# Side-chain replacements in an antibody Fv directed at a MarR family regulator

A surface that mixes aliphatic side chains with amides, charges and exposed backbone poses a chemical problem: a binder must cover the nonpolar groups without leaving buried polar ones unpaired. Here that surface comprised helices and loops of a MarR family transcriptional regulator from Comamonadaceae. Every structure and binding effect below was computed, and none was measured.

Target sequence: MTTHHSQAYLKFLNLVKAIRDLPTFPMLDAVEQSLLESFAAVWHTGKQITVLEAMHMSKEISPSTVHRRLKTLRAKGMITLVNDSVDSRTKYVMPTTLANQCFDQLGQCMDAARQA

Starting Fv: VH: DVQLQESGPSLVKPSQTLSLTCSVTGDSVTNGPWSWIRKFPGNRLEYMGFVYPDGTTQYNPSLKSRISITRDTSKNQYYLDLNSVTTEDTATYYCANVFSTYWGQGTLVTVSA VL: DIVLTQSPATLSVTPGNSVSLSCRASQSVSLLLHWYQQKSHESPRLLIKYAIIRESGIPSRFSGSGSGTDFTLSINSVETEDFGMYFCQQLSKTPFTFGGGTKLEIK

Structure prediction before any mutation:
């Protein structure tokens, strides 16, 4: 485990582990983490995600389970739901400032790990 | 951008309750853990506590019987109440977000008879 | 409570020279240690997070190192704007205690 690439990867893992151990951060379960990562992949393309689309993004997770986890992600401060300004039946899943700050910290972990 | 601003009295008498407000702009008070920190004369900093997105709190054990941190979502504010103050509570009080990237400007509170 | 001991209490330096500030924890805090600068009449400014990550907008002359119990903030080629108080803070266990600070002053 002494190559430059493996050292960078292990340093990244240690940084991420430390951030996940913060007492101030709500712990995400495996479904919550998977959903948030799926949302982040779409958000980075500039596209919006409706609640209906979110409920059908995973082939392995039932829509009712996704709906329940949207509630817990919202309670944990990671997402917010925003009504469409024209069609009140449409709600979008949006990241919060906290979620974006967490994504930014993970990006900074990647930068720090590479500079060793 | 998130901005935090403390407000409240600059002078409080011993045995009274110190009450401070942090006004949050650029984010919802329900979205993040929000904290209170104070700096005593002599440059000693003390973390007082924080409130989670779900409204539950964690307090410094040394303050647990005297401290309360609450929120008002309609005003987008969170609050510090510190009961039964003494001159030892004289400090500059700061509000801050959980990652300590955003701090208020601080407000000096003097506890004096 | 986890005690953070900063040394030296005061550090006098001529601008252009390099310095290192020490923070020692009474028990392991892993990488969960932040460094702050505070100038007179200002709020604390986050410099280094998680022991080694420089905050956005912080000059590259600032760097952090260490893990566990021993941590160092290094300032290469100190500039006149760097004088002030420096604090470490652990975030491993509540309450999130701070060190007593190091005053960096002009020699």
């Amino acid at each position: 485990m002494t190559t430059h690439h493996s050292q960078a990867y292990l340093k990244f893992l240690n940084l991420v582990k430390a951030i996940r151990d913060l007492p101030t951060f709500p712990m995400l379960d495996a479904v919550e983490q998977s959903l948030l990562e799926s949302f982040a992949a779409v958000w980075h393309t500039g596209k919006q995600i409706t609640v209906l689309e979110a409920m059908h993004m995973s082939k392995e997770i039932s829509p009712s389970t996704v709906h329940r986890r949207l509630k817990t992600l919202r309670a944990k401060g990671m997402i917010t739901l925003v009504n469409d300004s024209v069609d009140s039946r449409t709600k979008y899943v949006m990241p919060t400032t906290l979620a974006n700050q967490c994504f930014d910290q993970l990006g900074q972990c990647m930068d720090a790990a590479r500079q060793a | 951008d998130v901005q935090l601003q403390e407000s409240g009295p600059s002078l409080v008498k011993p045995s009274q309750t110190l009450s401070l407000t942090c006004s949050v702009t650029g984010d919802s008070v329900t979205n993040g853990p929000w904290s209170w920190i104070r700096k005593f004369p002599g440059n000693r900093l003390e973390y007082m506590g924080f409130v989670y997105p779900d409204g539950t709190t964690q307090y410094n054990p040394s303050l647990k019987s005297r401290i309360s941190i609450t929120r008002d979502t309609s005003k987008n504010q969170y609050y510090l109440d510190l009961n039964s103050v003494t001159t030892e509570d004289t400090a500059t009080y700061y509000c801050a977000n959980v990652f300590s990237t955003y701090w208020g400007q601080g407000t000096l509170v003097t506890v004096s008879a | 409570d986890i005690v953070l001991t900063q040394s030296p209490a005061t550090l006098s330096v001529t601008p252009g020279n390099s310095v290192s500030l020490s923070c020692r924890a009474s028990q392991s805090v892993s990488l969960l240690l932040h460094w702050y600068q505070q100038k007179s009449h200002e709020s604390p400014r986050l410099l280094i997070k998680y022991a080694i990550i420089r905050e956005s907008g912080i000059p590259s002359r600032f760097s952090g190192s260490g893990s566990g119990t021993d941590f160092t903030l290094s300032i290469n080629s100190v500039e006149t704007e760097d004088f002030g108080m420096y604090f470490c803070q652990q975030l491993s266990k509540t309450p999130f205690t701070f060190g007593g600070g190091t005053k960096l002053e002009i020699k």

Numbering is sequential along each chain. Antibody residues are marked heavy or light, and unmarked residues belong to the target. Each trial modified the incumbent, the best design up to that point.

## 1. Light L91D and F96N

Once light L91D and F96N were made in CDR-L3, the predicted interaction was severely undermined. Light Leu91 had rested on Leu22, and light Phe96 on Pro23 and Thr24, whereas the variant could not be placed reliably. A carboxylate and an amide were probably poor partners for this largely nonpolar loop.

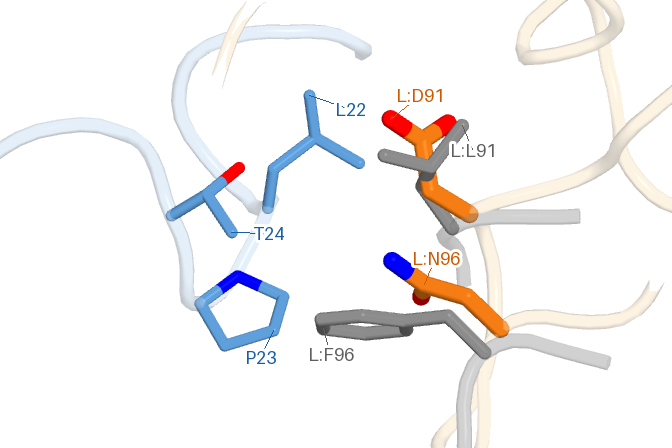
Light L91D and F96N, with old side chains in gray, new ones in orange, and target Leu22, Pro23 and Thr24 in blue. Each close-up shows one of several predicted models, with close polar atoms joined by dashes; some don't hold up in repeat predictions, and the text doesn't count them.

## 2. Heavy N97R and F99W, light L31Y and I52E

Applied to the incumbent, heavy N97R and F99W with light L31Y and I52E strongly disfavored predicted binding. Heavy Phe99 had contacted Phe25, Leu98, Gln101 and Gln105, heavy Asn97 had grazed Gln101, and both light residues had covered Leu15. No dependable complex emerged. Added bulk or buried charge could have been responsible.

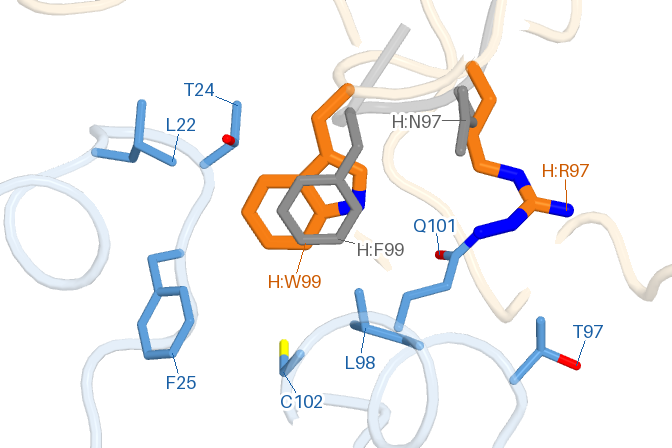
Heavy F99W and N97R with target Phe25, Leu98, Gln101 and Cys102.

## 3. Light S92R and F96L

Light S92R with F96L was a winner for predicted binding and became the incumbent. In CDR-L3, light Ser92 had grazed Pro23, and the arginine brushed Asp21 as well. Light Leu96 touched Pro23 and Thr24 more lightly than the phenylalanine had. Light Thr94 settled onto Pro23, while light Leu31 left Ala18. These contacts did not clearly explain the gain.

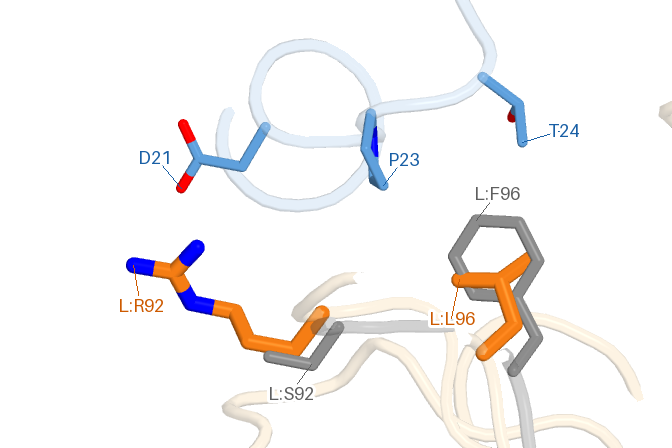
Light F96L and S92R with target Asp21, Pro23 and Thr24.

## 4. Heavy D54N, light Y50W

Modeling suggested that, upon heavy D54N and light Y50W, the binder lost affinity. Heavy residue 54 still hydrogen-bonded to the Ala75 backbone. Light Trp50 kept the tyrosine's contacts with Ile19 and Leu22 and its hydrogen bond to Gln105, but no longer packed against that glutamine. Light Ile53 also left Gln108, so the larger ring may have disturbed the fit of CDR-L2.

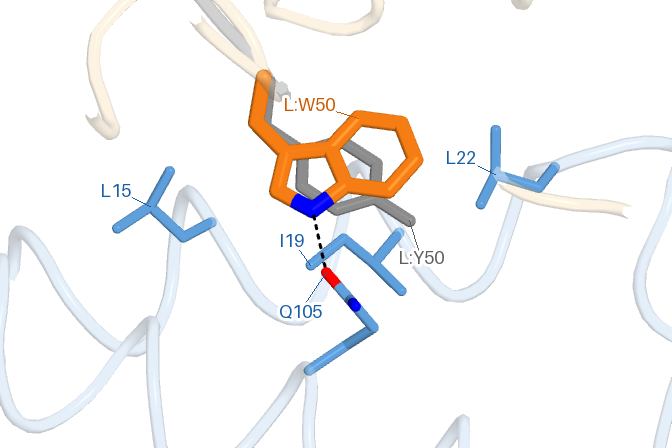
Light Y50W with target Ile19, Leu22 and Gln105.

## 5. Heavy P33A, light L96W

With heavy P33A and light L96W in place, the computed interaction was weakened. Light Trp96 restored firm contact with Pro23 and Thr24, but heavy Ala33 lost the proline's hold on Leu98. Light Thr94 also left Pro23, and light Leu32 left Asp21. The indole may have gained its contacts at its neighbors' expense.

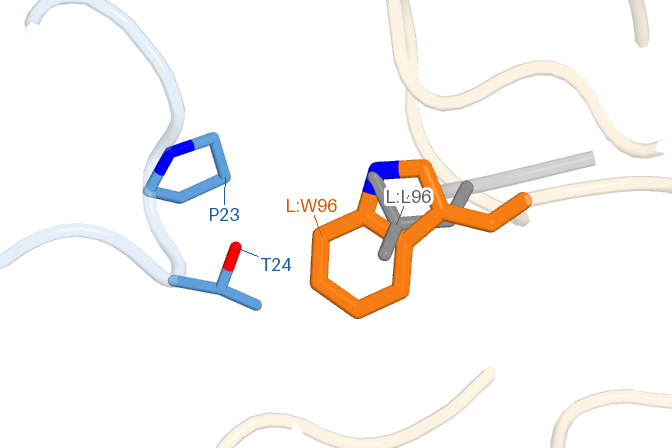
Light L96W with target Pro23 and Thr24.

## 6. Heavy P53I, light L32P, L91R and L96I

Introducing heavy P53I with light L32P, L91R and L96I sharply disfavored modeled binding. Heavy Pro53 had lain against Lys76 and Gly77, light Leu32 and Leu91 had shared Leu22, and light Leu96 had skimmed Pro23 and Thr24. The variant's placement was uncertain. Proline may have distorted CDR-L1, or arginine may have put an unfavorable charge beside Leu22.

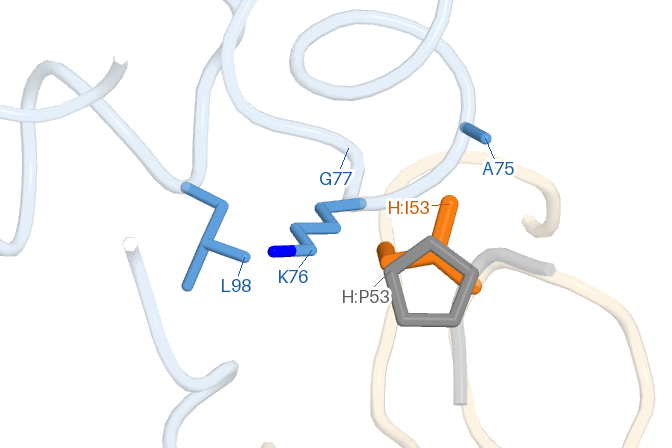
Heavy P53I with target Ala75, Lys76 and Gly77.

## 7. Heavy N31R and P53S

Heavy N31R with P53S was a losing combination for predicted binding. Heavy Arg31 remained on Thr96, while heavy Ser53 gave up Gly77 and hydrogen-bonded to the Lys76 backbone. Heavy Asp27 lost its hydrogen bond to Thr97, and light Ile52 traded Leu15 for Ala112. The new bond apparently did not repay the losses.

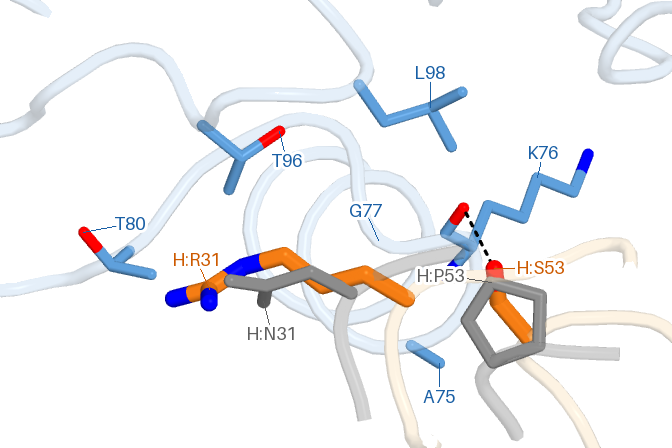
Heavy P53S and N31R with target Lys76, Gly77 and Thr96.

## 8. Light L32N

Upon light L32N, the binder gained modeled affinity, and the replacement was carried forward. The CDR-L1 leucine had touched Ala18, Asp21 and Leu22. Asparagine kept only Ala18 but added a hydrogen bond to its backbone. Heavy Phe99 now reached Leu22, light Tyr50 reached Ala18, and light Arg92 formed a salt bridge with Asp21. A compact amide seemed to suit the accessible backbone near the end of this helix.

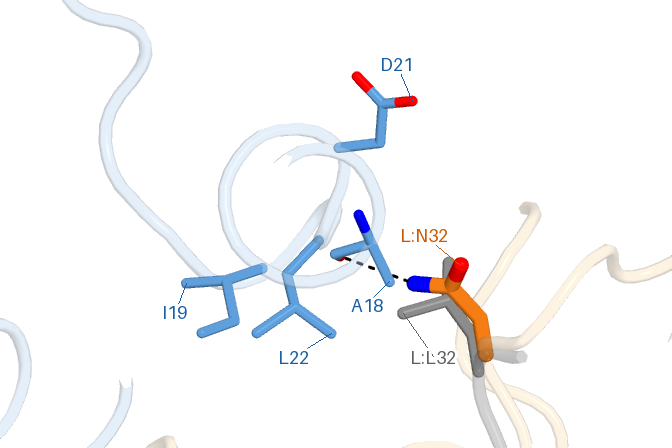
Light L32N with target Ala18, Asp21 and Leu22.

## 9. Heavy V98L, light L96P

Once heavy V98L and light L96P were made, the predicted interaction was undermined. Heavy Leu98 touched Thr24 as valine had, but adjacent heavy Phe99 lost target Phe25 and Leu98. Light Pro96 gave up the leucine's contact with Pro23. Either a displaced CDR-H3 or reduced coverage by CDR-L3 could explain the decline.

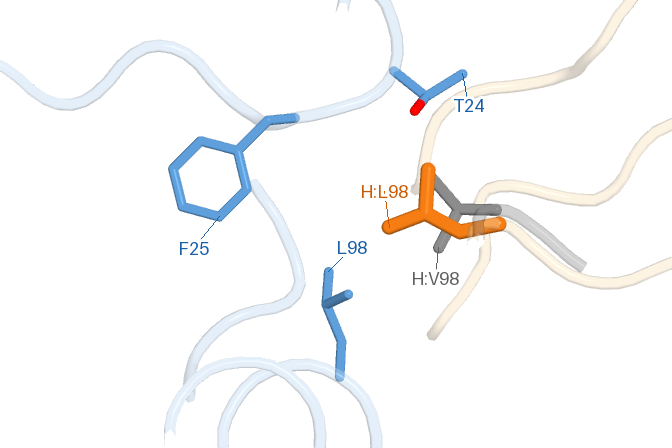
Heavy V98L with target Thr24, Phe25 and Leu98.

## 10. Light Y50D

Applied alone to the incumbent, light Y50D disfavored computed binding. The tyrosine had spanned Ala18, Ile19 and Leu22 while hydrogen-bonding to Gln105. Aspartate scarcely reached Ile19 and Leu22 and lost that bond. A short, charged side chain probably could not cover this hydrophobic patch, and a new hydrogen bond from light Ser56 to Gln108 did not compensate.

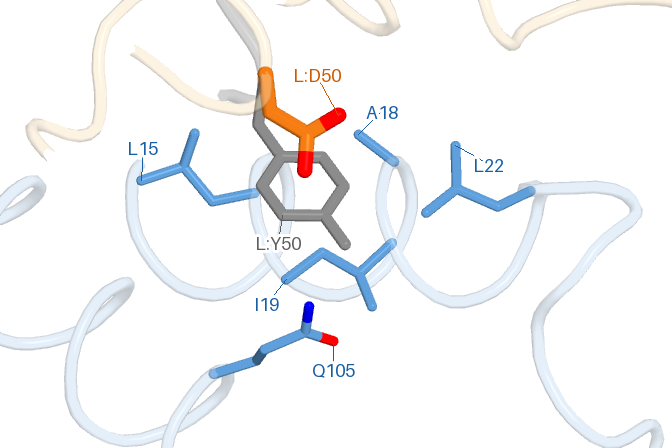
Light Y50D with target Ala18, Ile19, Leu22 and Gln105.

## 11. Heavy P33T

Heavy P33T was a winner in predicted binding and joined the incumbent. By this stage the CDR-H1 proline only brushed Thr24, Pro26 and Leu98. Threonine sat against Thr24 and hydrogen-bonded to its backbone, and heavy Tyr52 gained Pro26. Unlike proline or the earlier alanine, threonine offered a hydroxyl, which plausibly suited the loop's exposed peptide groups.

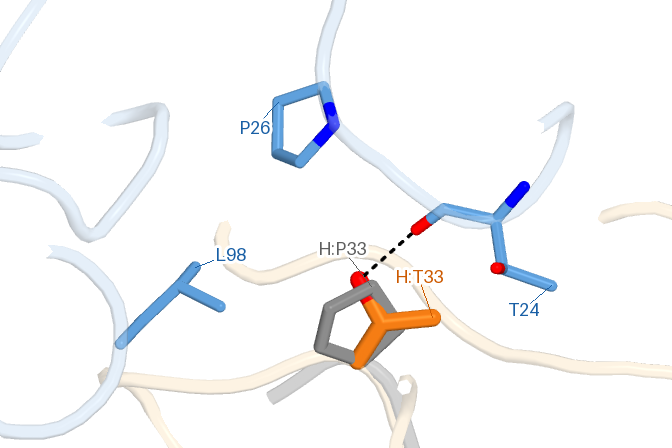
Heavy P33T with target Thr24, Pro26 and Leu98.

## 12. Heavy G32N, light I53V

Modeling indicated that heavy G32N with light I53V raised affinity, and both were retained. Where glycine had only grazed Leu98, heavy Asn32 lay against it and hydrogen-bonded to Gln101. Light Val53 kept Leu15, Gln108 and Ala112 but ceded Cys109 to light Tyr50. The new hydrogen bond was a plausible contributor, although neither replacement was tried alone.

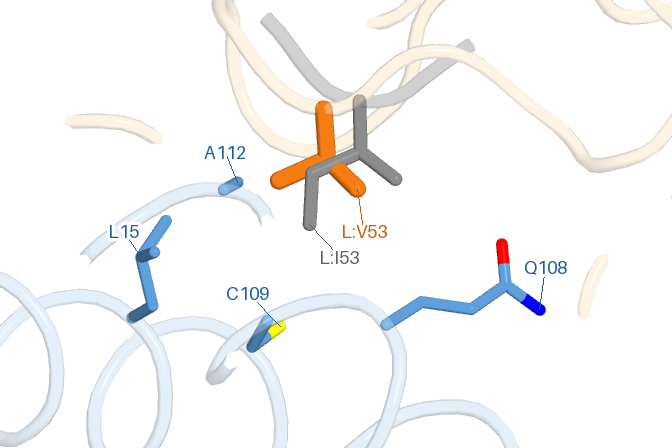
Light I53V with target Leu15, Gln108, Cys109 and Ala112.

## 13. Heavy F99I, light K49Q

After heavy F99I and light K49Q, the modeled interaction was weaker. Heavy Phe99 had bridged Leu22, Phe25, Leu98, Gln101, Cys102 and Gln105, of which isoleucine kept only Phe25 and Gln105. In the framework, light Gln49 preserved the hydrogen bond to Gln108 and added one to Gln105. That bond seemingly could not replace a flat ring lying between the target's loop and helix.

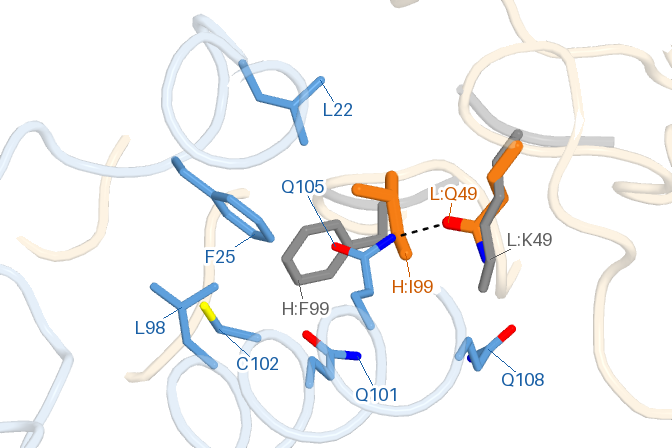
Heavy F99I and light K49Q with target Phe25, Leu98, Gln105 and Gln108.

## 14. Heavy N31E, P53A and Q58G, light L91A

Together, heavy N31E, P53A and Q58G with light L91A favored predicted binding, and all were carried forward. Heavy Glu31 stayed on Thr96, heavy Ala53 kept Lys76 but shed Pro26 and Gly77, and heavy position 58 made no persistent contact before or after. Light Ala91 only skimmed Leu22, which leucine had covered. Target Leu98 passed from heavy Phe99 to heavy Val98, and light Val53 gained Cys109. The contacts left the improvement unexplained.

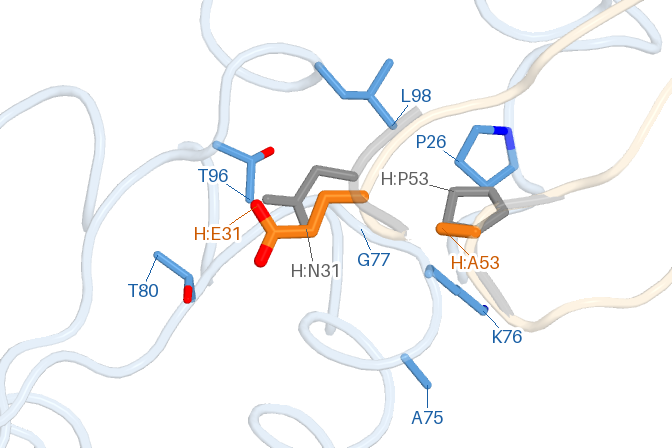
Heavy P53A and N31E with target Pro26, Lys76, Gly77 and Thr96.

## 15. Heavy N32D and F99S, light L31P and Y50K

Heavy N32D and F99S with light L31P and Y50K lost by a wide margin in predicted binding. Heavy Asn32 had bonded to Gln101, light Leu31 had covered Asn14 and Leu15, and both aromatic residues had linked Leu22 with Gln105. No trustworthy arrangement was found for the variant. Removing both rings was a likely cause, though inseparable from the other replacements.

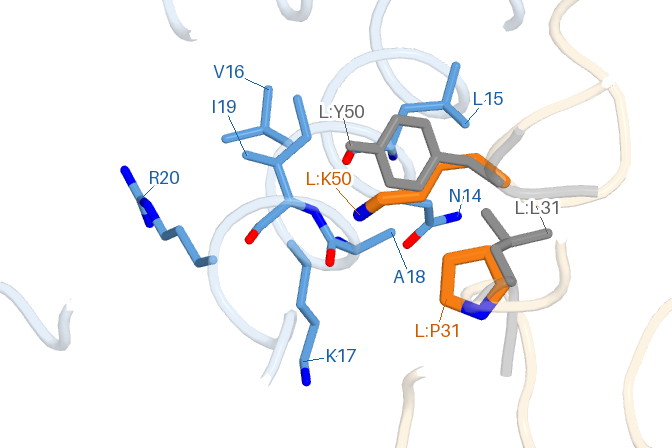
Light Y50K and L31P, overlaid on the earlier design's pose, with target Asn14, Leu15, Ala18 and Ile19.

## Final design and site preferences

The best design came from trial 14 and was predicted to bind far better than the start. It carried heavy N31E, G32N, P33T, P53A and Q58G, and light L32N, I53V, L91A, S92R and F96L.

Final Fv: VH: DVQLQESGPSLVKPSQTLSLTCSVTGDSVTENTWSWIRKFPGNRLEYMGFVYADGTTGYNPSLKSRISITRDTSKNQYYLDLNSVTTEDTATYYCANVFSTYWGQGTLVTVSA VL: DIVLTQSPATLSVTPGNSVSLSCRASQSVSLNLHWYQQKSHESPRLLIKYAIVRESGIPSRFSGSGSGTDFTLSINSVETEDFGMYFCQQARKTPLTFGGGTKLEIK

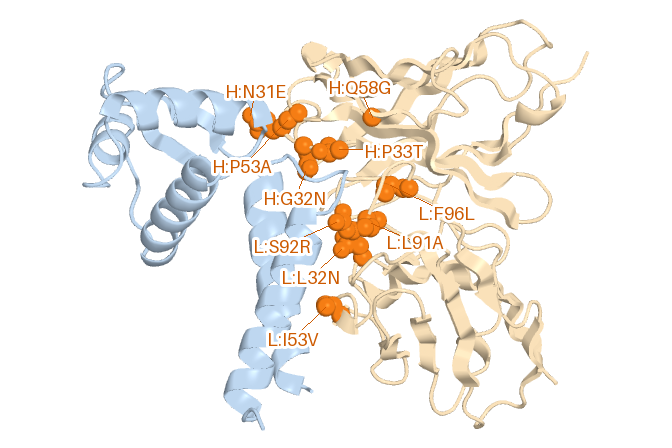
The final complex, with the target pale blue, the binder pale orange and side chains differing from the start as orange spheres.

The predictions favored an aromatic core, with heavy Phe99 between Leu22, Phe25 and the Gln101–Gln105 helix segment, and light Tyr50 across Ala18, Ile19 and Leu22. Aliphatic side chains at light 31, 52 and 53 covered Leu15.

Around that core, the predictions favored small, neutral hydrogen-bonding residues. Light Asn32 and heavy Thr33, both engaging target backbone, had the clearest support because each was introduced alone. Heavy Asn32 fitted the same pattern at Gln101. Heavy Asp27, Tyr52 and Asp54 and light Lys49 supplied further hydrogen bonds. Light Arg92 remained ambiguous, ending near the like charge of Lys17 without its earlier salt bridge.

Predicted binding fell in every variant that replaced either core aromatic, put a charge at light 91, or exchanged leucine at light 96. Most of those replacements came in groups, so they are changes to be wary of, with only light Y50D isolated as unfavorable.